# Fitting a nanobody to a Lactococcus bacteriocin immunity protein

The surface this nanobody covers on its target, a bacteriocin immunity protein from Lactococcus, has two parts. One is a helical face that mixes polar and hydrophobic side chains, and the other is a loop near the C-terminus.

Target sequence: MKNVKLFAREEQILNDIYRLILDESLTSQERKVLTKAKNLIEGGEYVPQIVQRIQVSFTLLALNGKLSPNVRKFSQKIPERLHEILPFGSVPLGINRPL

Starting nanobody: EVQLVESGGGLVQPGGSLRLSCAASGFAFGEFIMSWVRQAPGKGLEWVATILGREGSTDYVDSVKGRFTISRDNAKKSLYLQMNSLRAEDTAVYYCAKHFGYRRDFDSRGQGTLVTVSS

This is the structural model for those sequences.
Amino acid sequence: MKNVKLFAREEQILNDIYRLILDESLTSQERKVLTKAKNLIEGGEYVPQIVQRIQVSFTLLALNGKLSPNVRKFSQKIPERLHEILPFGSVPLGINRPL
Amino acid sequence: EVQLVESGGGLVQPGGSLRLSCAASGFAFGEFIMSWVRQAPGKGLEWVATILGREGSTDYVDSVKGRFTISRDNAKKSLYLQMNSLRAEDTAVYYCAKHFGYRRDFDSRGQGTLVTVSS
């Protein structure tokens, strides 16, 4: 058991991250971002903040080249998923830097 | 079509200030996380600052914290970077970058604006 409580939608996000880490089509840079995110979430960090940092990280990778198809699909869903897991009208404080 | 146009770069002395602007069009600007990134001669892209869409929380790379301020005007579809206490190490091409949105998969940046900090 992880040392952190996760809401169902946060757990779904973590499960998708695990699936992507095992996806052979990812680049090493993409896998590194997701592995760091996984470790921070399992360590009890605030999930909306980590998901937002994933989004920033993948935007930066995309500016230097194309994202792999499955990372691109995951990234496209981040804004909707953030909306679903944040309290209404709230944003993560001070955590917008890449992973 | 997404367009991002950076401006406001130039030559300044150390300790000086510049204000960069980014004019955005072709997307619902206020819904998107926006960033400034920069590229020094012969180096890779470096993240500088990020601002959230509507009630814009900000974050900065440590080397510019306290000297640079990212801001946005959603009504004017504009992103800004106020750069104070400039140092030679801040010399770079600065780019405005759009993050992913709800309905479209765009990772876009403009053509950049050159900032040179030199005596």
């Amino acid at each position: 058991m992880k040392n952190v409580k996760l809401f169902a939608r946060e757990e779904q996000i973590l499960n998708d991250i695990y699936r992507l880490i095992l996806d052979e089509s990812l680049t090493s840079q993409e896998r590194k971002v997701l592995t760091k995110a996984k470790n921070l979430i399992e360590g009890g960090e605030y999930v909306p903040q980590i998901v937002q940092r994933i989004q920033v990280s993948f935007t930066l990778l995309a500016l230097n080249g194309k994202l792999s198809p499955n990372v691109r699909k995951f990234s496209q869903k981040i804004p909707e998923r953030l909306h679903e897991i944040l309290p209404f009208g709230s944003v993560p404080l001070g955590i917008n830097r890449p992973l | 079509e997404v367009q991002l146009v950076e401006s406001g770069g130039g030559l300044v002395q150390p300790g000086g200030s510049l204000r960069l602007s980014c004019a955005a069009s072709g997307f619902a600007f206020g819904e998107f996380i926006m960033s400034w990134v920069r590229q020094a001669p012969g180096k890779g892209l470096e993240w500088v600052a990020t601002i959230l869409g509507r009630e814009g929380s900000t974050d900065y790379v440590d080397s510019v914290k306290g000297r640079f301020t990212i801001s946005r005007d959603n009504a004017k579809k504009s992103l800004y970077l106020q750069m104070n206490s400039l140092r030679a190490e801040d010399t770079a091409v600065y780019y405005c970058a759009k993050h992913f949105g709800y309905r479209r998969d765009f990772d876009s940046r403009g053509q950049g604006t050159l900032v040179t900090v030199s005596s």

All structures and outcomes here are computed predictions, and none comes from an experiment. Residues are numbered sequentially along each chain, without an antibody scheme. Every mutation is in the nanobody, and each mutant is built on and compared with the baseline, the best design so far.

## CDR3 and the helical face

Problem: The nanobody's His99, in the CDR3 loop, rests against target Val56 and Thr59 and hydrogen-bonds to the latter. What does glycine in place of His99 do?

Solution: The mutant comes out behind in the prediction, with no reliable binding pose. Glycine has no side chain, so it probably leaves this patch uncovered and may loosen the loop.

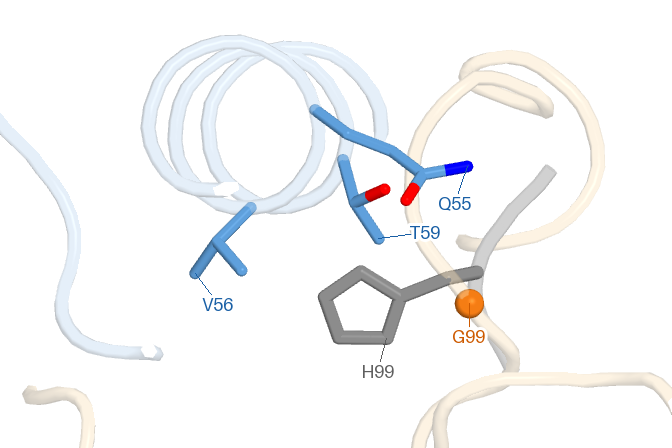
Glycine in place of His99, laid onto the baseline pose near target Gln55, Val56 and Thr59, with old side chains gray, new ones orange and target residues blue. Only one of the repeated predictions is pictured each time, with dashes for its possible hydrogen bonds; the text follows the consensus of the predictions, so the two can differ.

Problem: Next door, Phe100 nestles against target Phe58, Leu67 and Ser75, while its backbone hydrogen-bonds to Gln55. How does tryptophan in place of Phe100 fare?

Solution: It is expected to hurt. The complex becomes uncertain, perhaps because the double ring is too large for the space.

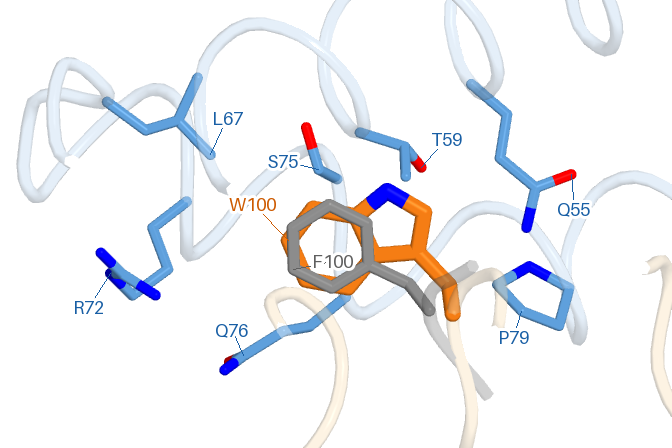
Tryptophan in place of Phe100, near target Gln55, Leu67 and Ser75.

Problem: What about isoleucine in place of Phe100, whose ring meets target Phe58, Leu67 and Ser75?

Solution: This also comes out behind, and no dependable pose emerges. Isoleucine is hydrophobic, but its short, branched shape may not cover what the ring does.

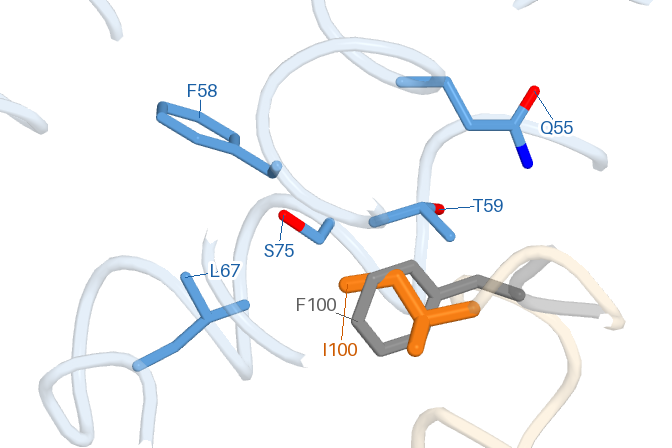
Isoleucine in place of Phe100, with target Phe58, Leu67 and Ser75.

## Hydrophobic contacts in CDR2 and CDR3

Problem: In CDR2, Leu52 touches target Gln52, Val91 and Asn96, where helix and loop meet. What follows from tyrosine in place of Leu52?

Solution: The prediction puts it behind the baseline and cannot place the nanobody with confidence. A long, rigid ring plausibly crowds this junction.

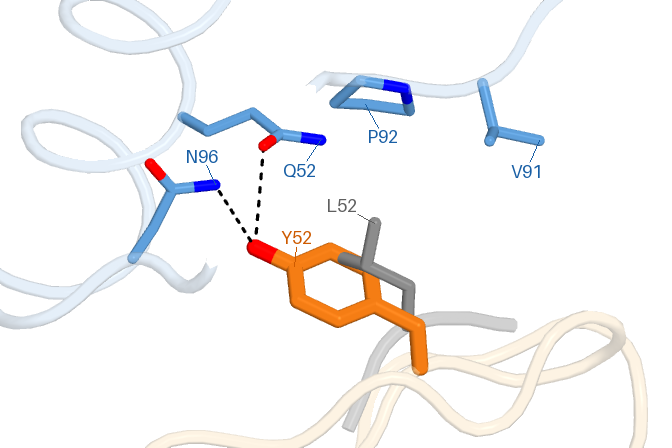
Tyrosine in place of Leu52, beside target Gln52, Val91 and Asn96.

Problem: Back at the contact with target Phe58, Leu67 and Ser75, what does leucine in place of Phe100 do?

Solution: Leucine is expected to hurt, and the pose is again unsettled. With three hydrophobic substitutes behind, the site seems to prefer phenylalanine's particular size and flatness.

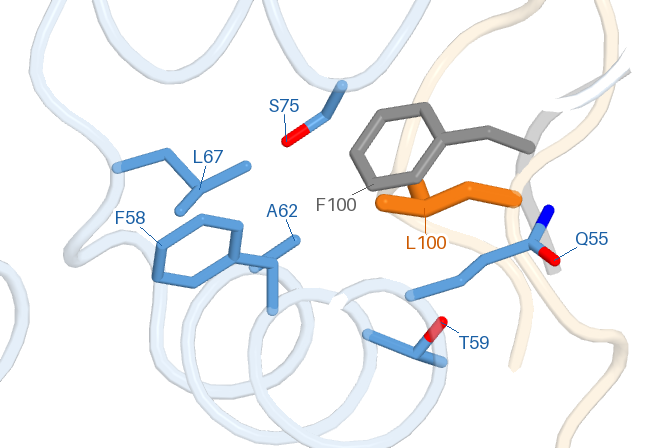
Leucine in place of Phe100, with target Phe58, Leu67 and Ser75.

Problem: Further along CDR3, Tyr102 lies against target Glu80. How does glycine in place of Tyr102 compare?

Solution: It comes out ahead in the prediction and joins the baseline. Gly102 only grazes target Gln76 and Pro79, but the nanobody's Asp105 gains a backbone hydrogen bond to Gln76. Less bulk and more flexibility may let CDR3 settle against the helix.

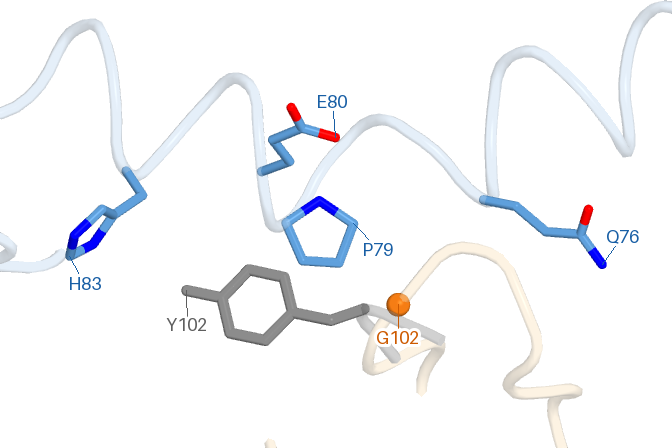
Glycine in place of Tyr102, near target Gln76, Pro79 and Glu80.

## CDR2 and the C-terminal loop

Problem: The nanobody's Thr50 sits against target Asn96. What happens with asparagine in place of Thr50?

Solution: The mutation is expected to help and is carried forward. Asn50 hydrogen-bonds to both the backbone and side chain of Asn96, as suits an amide that can donate and accept. That apparently outweighs a lost contact between nanobody Phe100 and target Gln76.

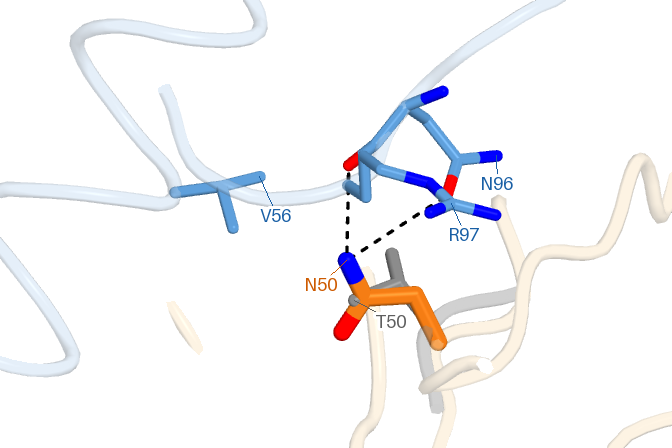
Asparagine in place of Thr50, with target Val56, Asn96 and Arg97.

Problem: The nanobody's Asp59 presses against target Asn96 and Arg97, hydrogen-bonds to their backbone and forms a salt bridge with Arg97. What is the effect of glutamine in place of Asp59?

Solution: The mutant falls far behind in the prediction, without a trustworthy pose. Neutral glutamine cannot form the salt bridge, and its extra length probably upsets the hydrogen bonds.

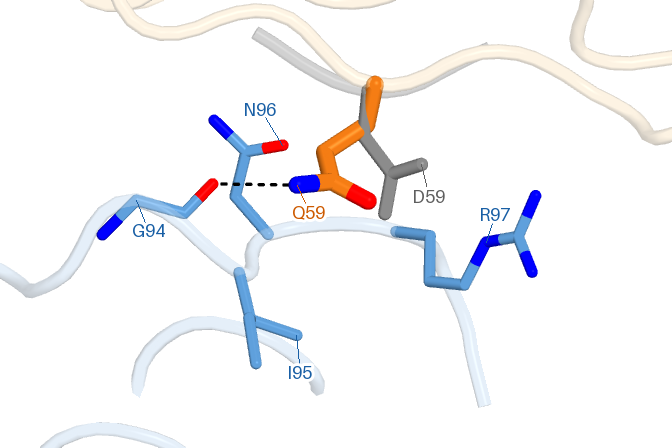
Glutamine in place of Asp59, beside target Asn96 and Arg97.

## Polar side chains facing helix and loop

Problem: Asp107 in CDR3 touches target Ala62 in the starting design but has no consistent partner in the current baseline. What does glutamate in place of Asp107 change?

Solution: It comes out far ahead in the prediction and enters the baseline. Glu107 lies against target Ala62 and Leu63 and forms a salt bridge with Arg72. The charge is unchanged, so the likely benefit is the reach of one extra methylene group.

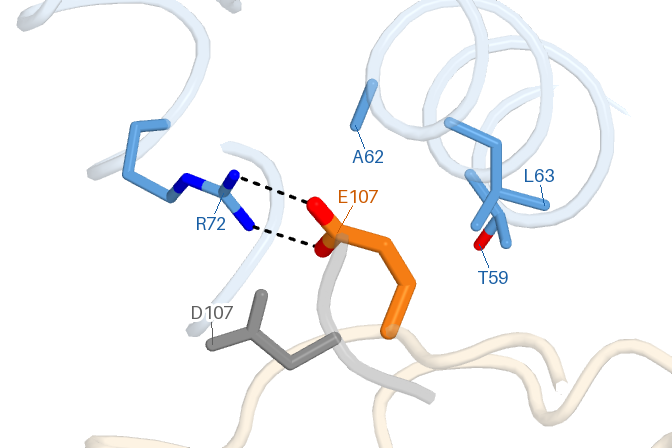
Glutamate in place of Asp107, with the old nanobody laid onto the new pose near target Ala62, Leu63 and Arg72.

Problem: The nanobody's Asn50 hydrogen-bonds to target Asn96. How does tryptophan in place of Asn50 fare?

Solution: It is expected to hurt badly, and no clear binding arrangement appears. The bulky ring gives up the amide and probably cannot fit where threonine and asparagine do.

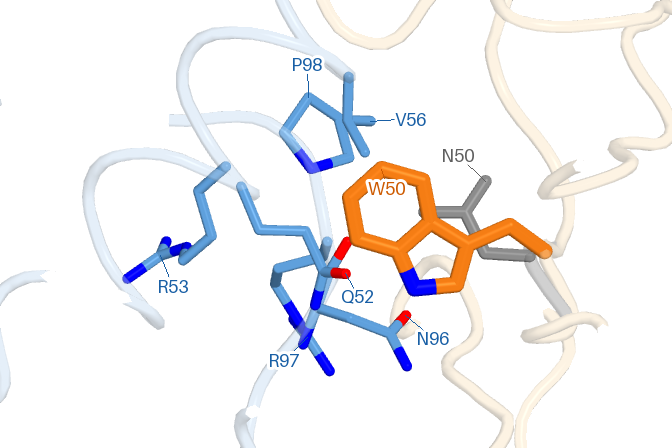
Tryptophan in place of Asn50, laid onto the baseline pose near target Val56, Asn96 and Arg97.

## Along CDR3

Problem: The nanobody's Arg103 just brushes target Gln76. What comes of serine in place of Arg103?

Solution: The prediction is about level, so the baseline stays. Ser103 makes a backbone-to-backbone hydrogen bond with Gln76, which brings no evident gain. The side chain here seems to matter little.

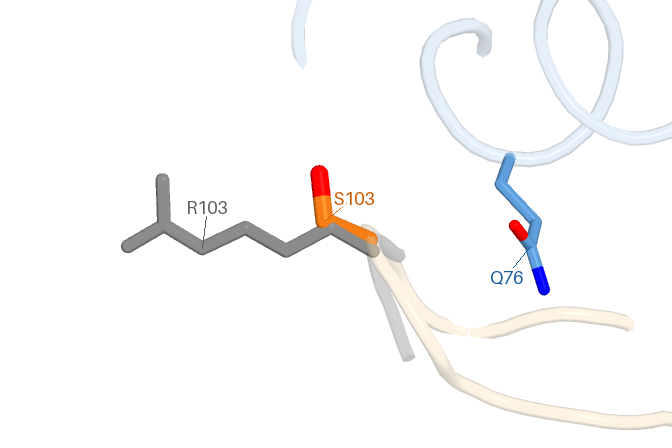
Serine in place of Arg103, next to target Gln76.

Problem: The nanobody's His99 still covers target Val56 and Thr59, with a hydrogen bond to Thr59. What about leucine in place of His99?

Solution: The two roughly tie, and histidine is retained. Leu99 contacts target Gln55, Val56 and Thr59 without that bond, and nanobody Asn50 loses its bond to the side chain of target Asn96. Set beside the glycine mutant, this suggests that filling the space matters more than hydrogen bonding.

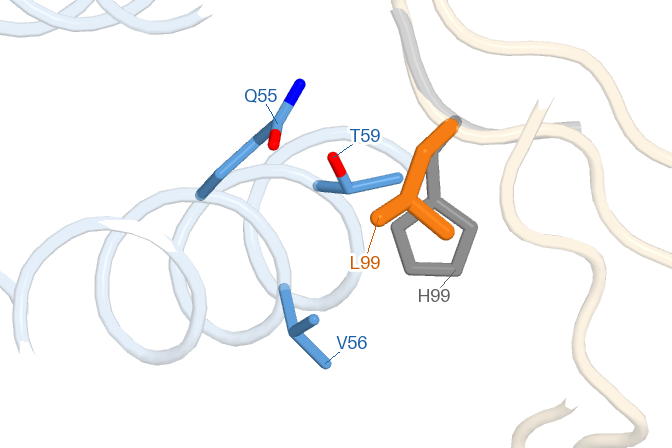
Leucine in place of His99, with target Gln55, Val56 and Thr59.

## CDR2 where helix meets loop

Problem: The nanobody's Glu55 leans on hydrophobic target Val91. What does leucine in place of Glu55 do?

Solution: It makes little predicted difference and is not kept. Leu55 also touches Val91, while nanobody Arg103 gains a salt bridge to target Glu80. Glutamate's carbon chain may already supply what Val91 needs.

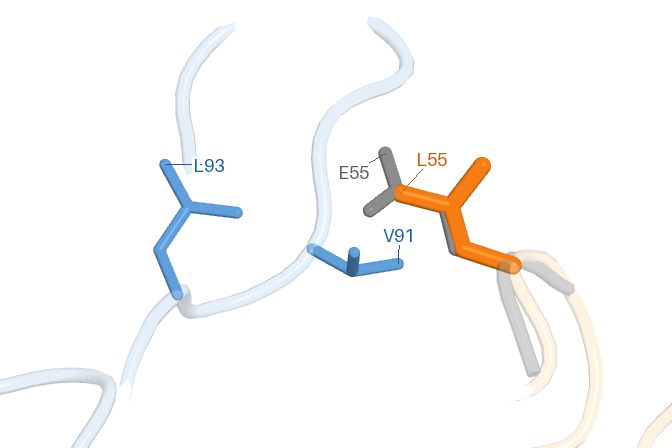
Leucine in place of Glu55, near target Val91 and Leu93.

Problem: The nanobody's Leu52 now rests on target Gln52 and Asn96. How does asparagine in place of Leu52 compare?

Solution: It comes out behind in the prediction. Asn52 hydrogen-bonds to target Gln52, nanobody Glu55 gains contact with target Pro92 and a hydrogen bond to the Leu93 backbone, and nanobody Arg103 pairs with target Glu80. Against that, leucine's packing disappears, as does the bond from nanobody Asn50 to the target's Asn96 side chain. The Leu99 mutant loses that bond harmlessly, so the contacts do not fully explain this result.

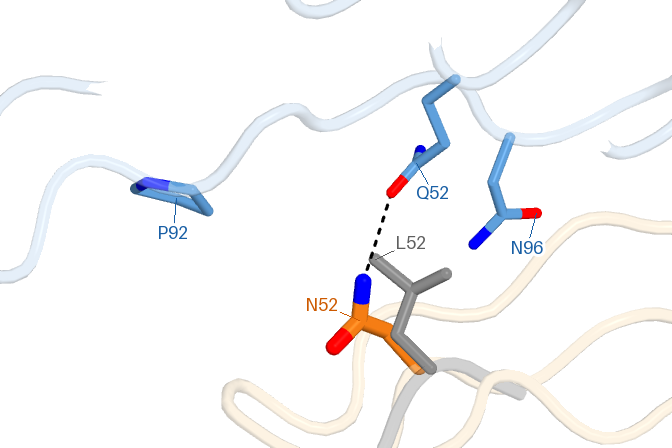
Asparagine in place of Leu52, with target Gln52, Pro92 and Asn96.

Problem: At the same contact with target Gln52 and Asn96, what about threonine in place of Leu52?

Solution: The prediction is about even, and leucine stays. Thr52 only skims both residues, which suggests that close packing here is optional.

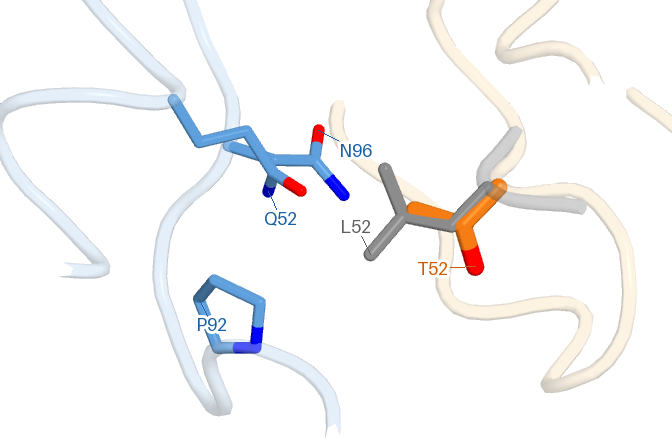
Threonine in place of Leu52, beside target Gln52, Pro92 and Asn96.

## CDR3 beside target Arg72

Problem: The nanobody's Phe106 lies against target Arg72. What happens with glutamate in place of Phe106?

Solution: It is expected neither to help nor to hurt, leaving the baseline unchanged. Glu106 hardly reaches Arg72, though nanobody Arg103 gains a salt bridge to target Glu80. A nearby opposite charge apparently needs suitable geometry to be useful.

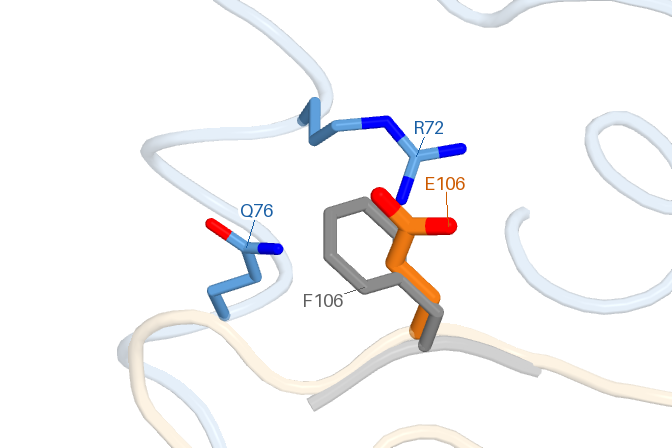
Glutamate in place of Phe106, near target Arg72 and Gln76.

## The whole interface

The best design carries asparagine in place of Thr50, glycine in place of Tyr102 and glutamate in place of Asp107. It comes out far ahead of the start, with a confidently predicted interface.

Final nanobody: EVQLVESGGGLVQPGGSLRLSCAASGFAFGEFIMSWVRQAPGKGLEWVANILGREGSTDYVDSVKGRFTISRDNAKKSLYLQMNSLRAEDTAVYYCAKHFGGRRDFESRGQGTLVTVSS

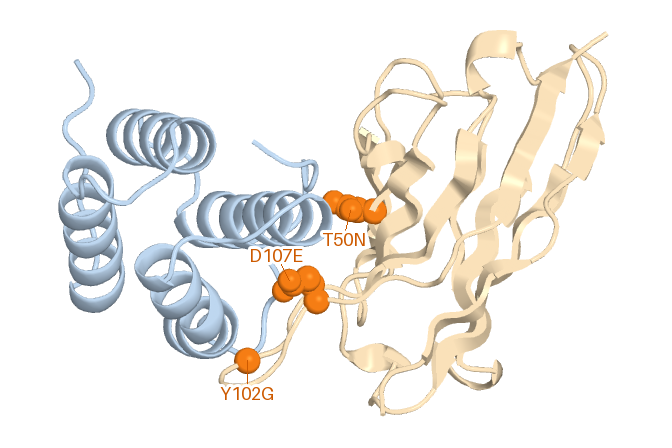
The final complex, with the target pale blue, the nanobody pale orange and side chains that differ from the start as orange spheres.

At the target's C-terminal loop, the predictions favor compact polar side chains: nanobody Asn50 to hydrogen-bond with target Asn96, and nanobody Asp59 to engage the loop's backbone and Arg97. Framework residues Trp47, Tyr60 and Asp62 also meet that arginine, though no mutant tests them.

On the helical face, they favor a binder with histidine or leucine filling position 99, phenylalanine at 100, glycine over tyrosine at 102, and an acid at 107 long enough to reach target Arg72. Binder positions 55, 103 and 106 each tolerate the one substitute tried, and 52 accepts leucine or threonine.

The predictions argue against large rings at 50 and 52, asparagine at 52, glutamine at 59, an empty position 99, and treating hydrophobic side chains as interchangeable at 100.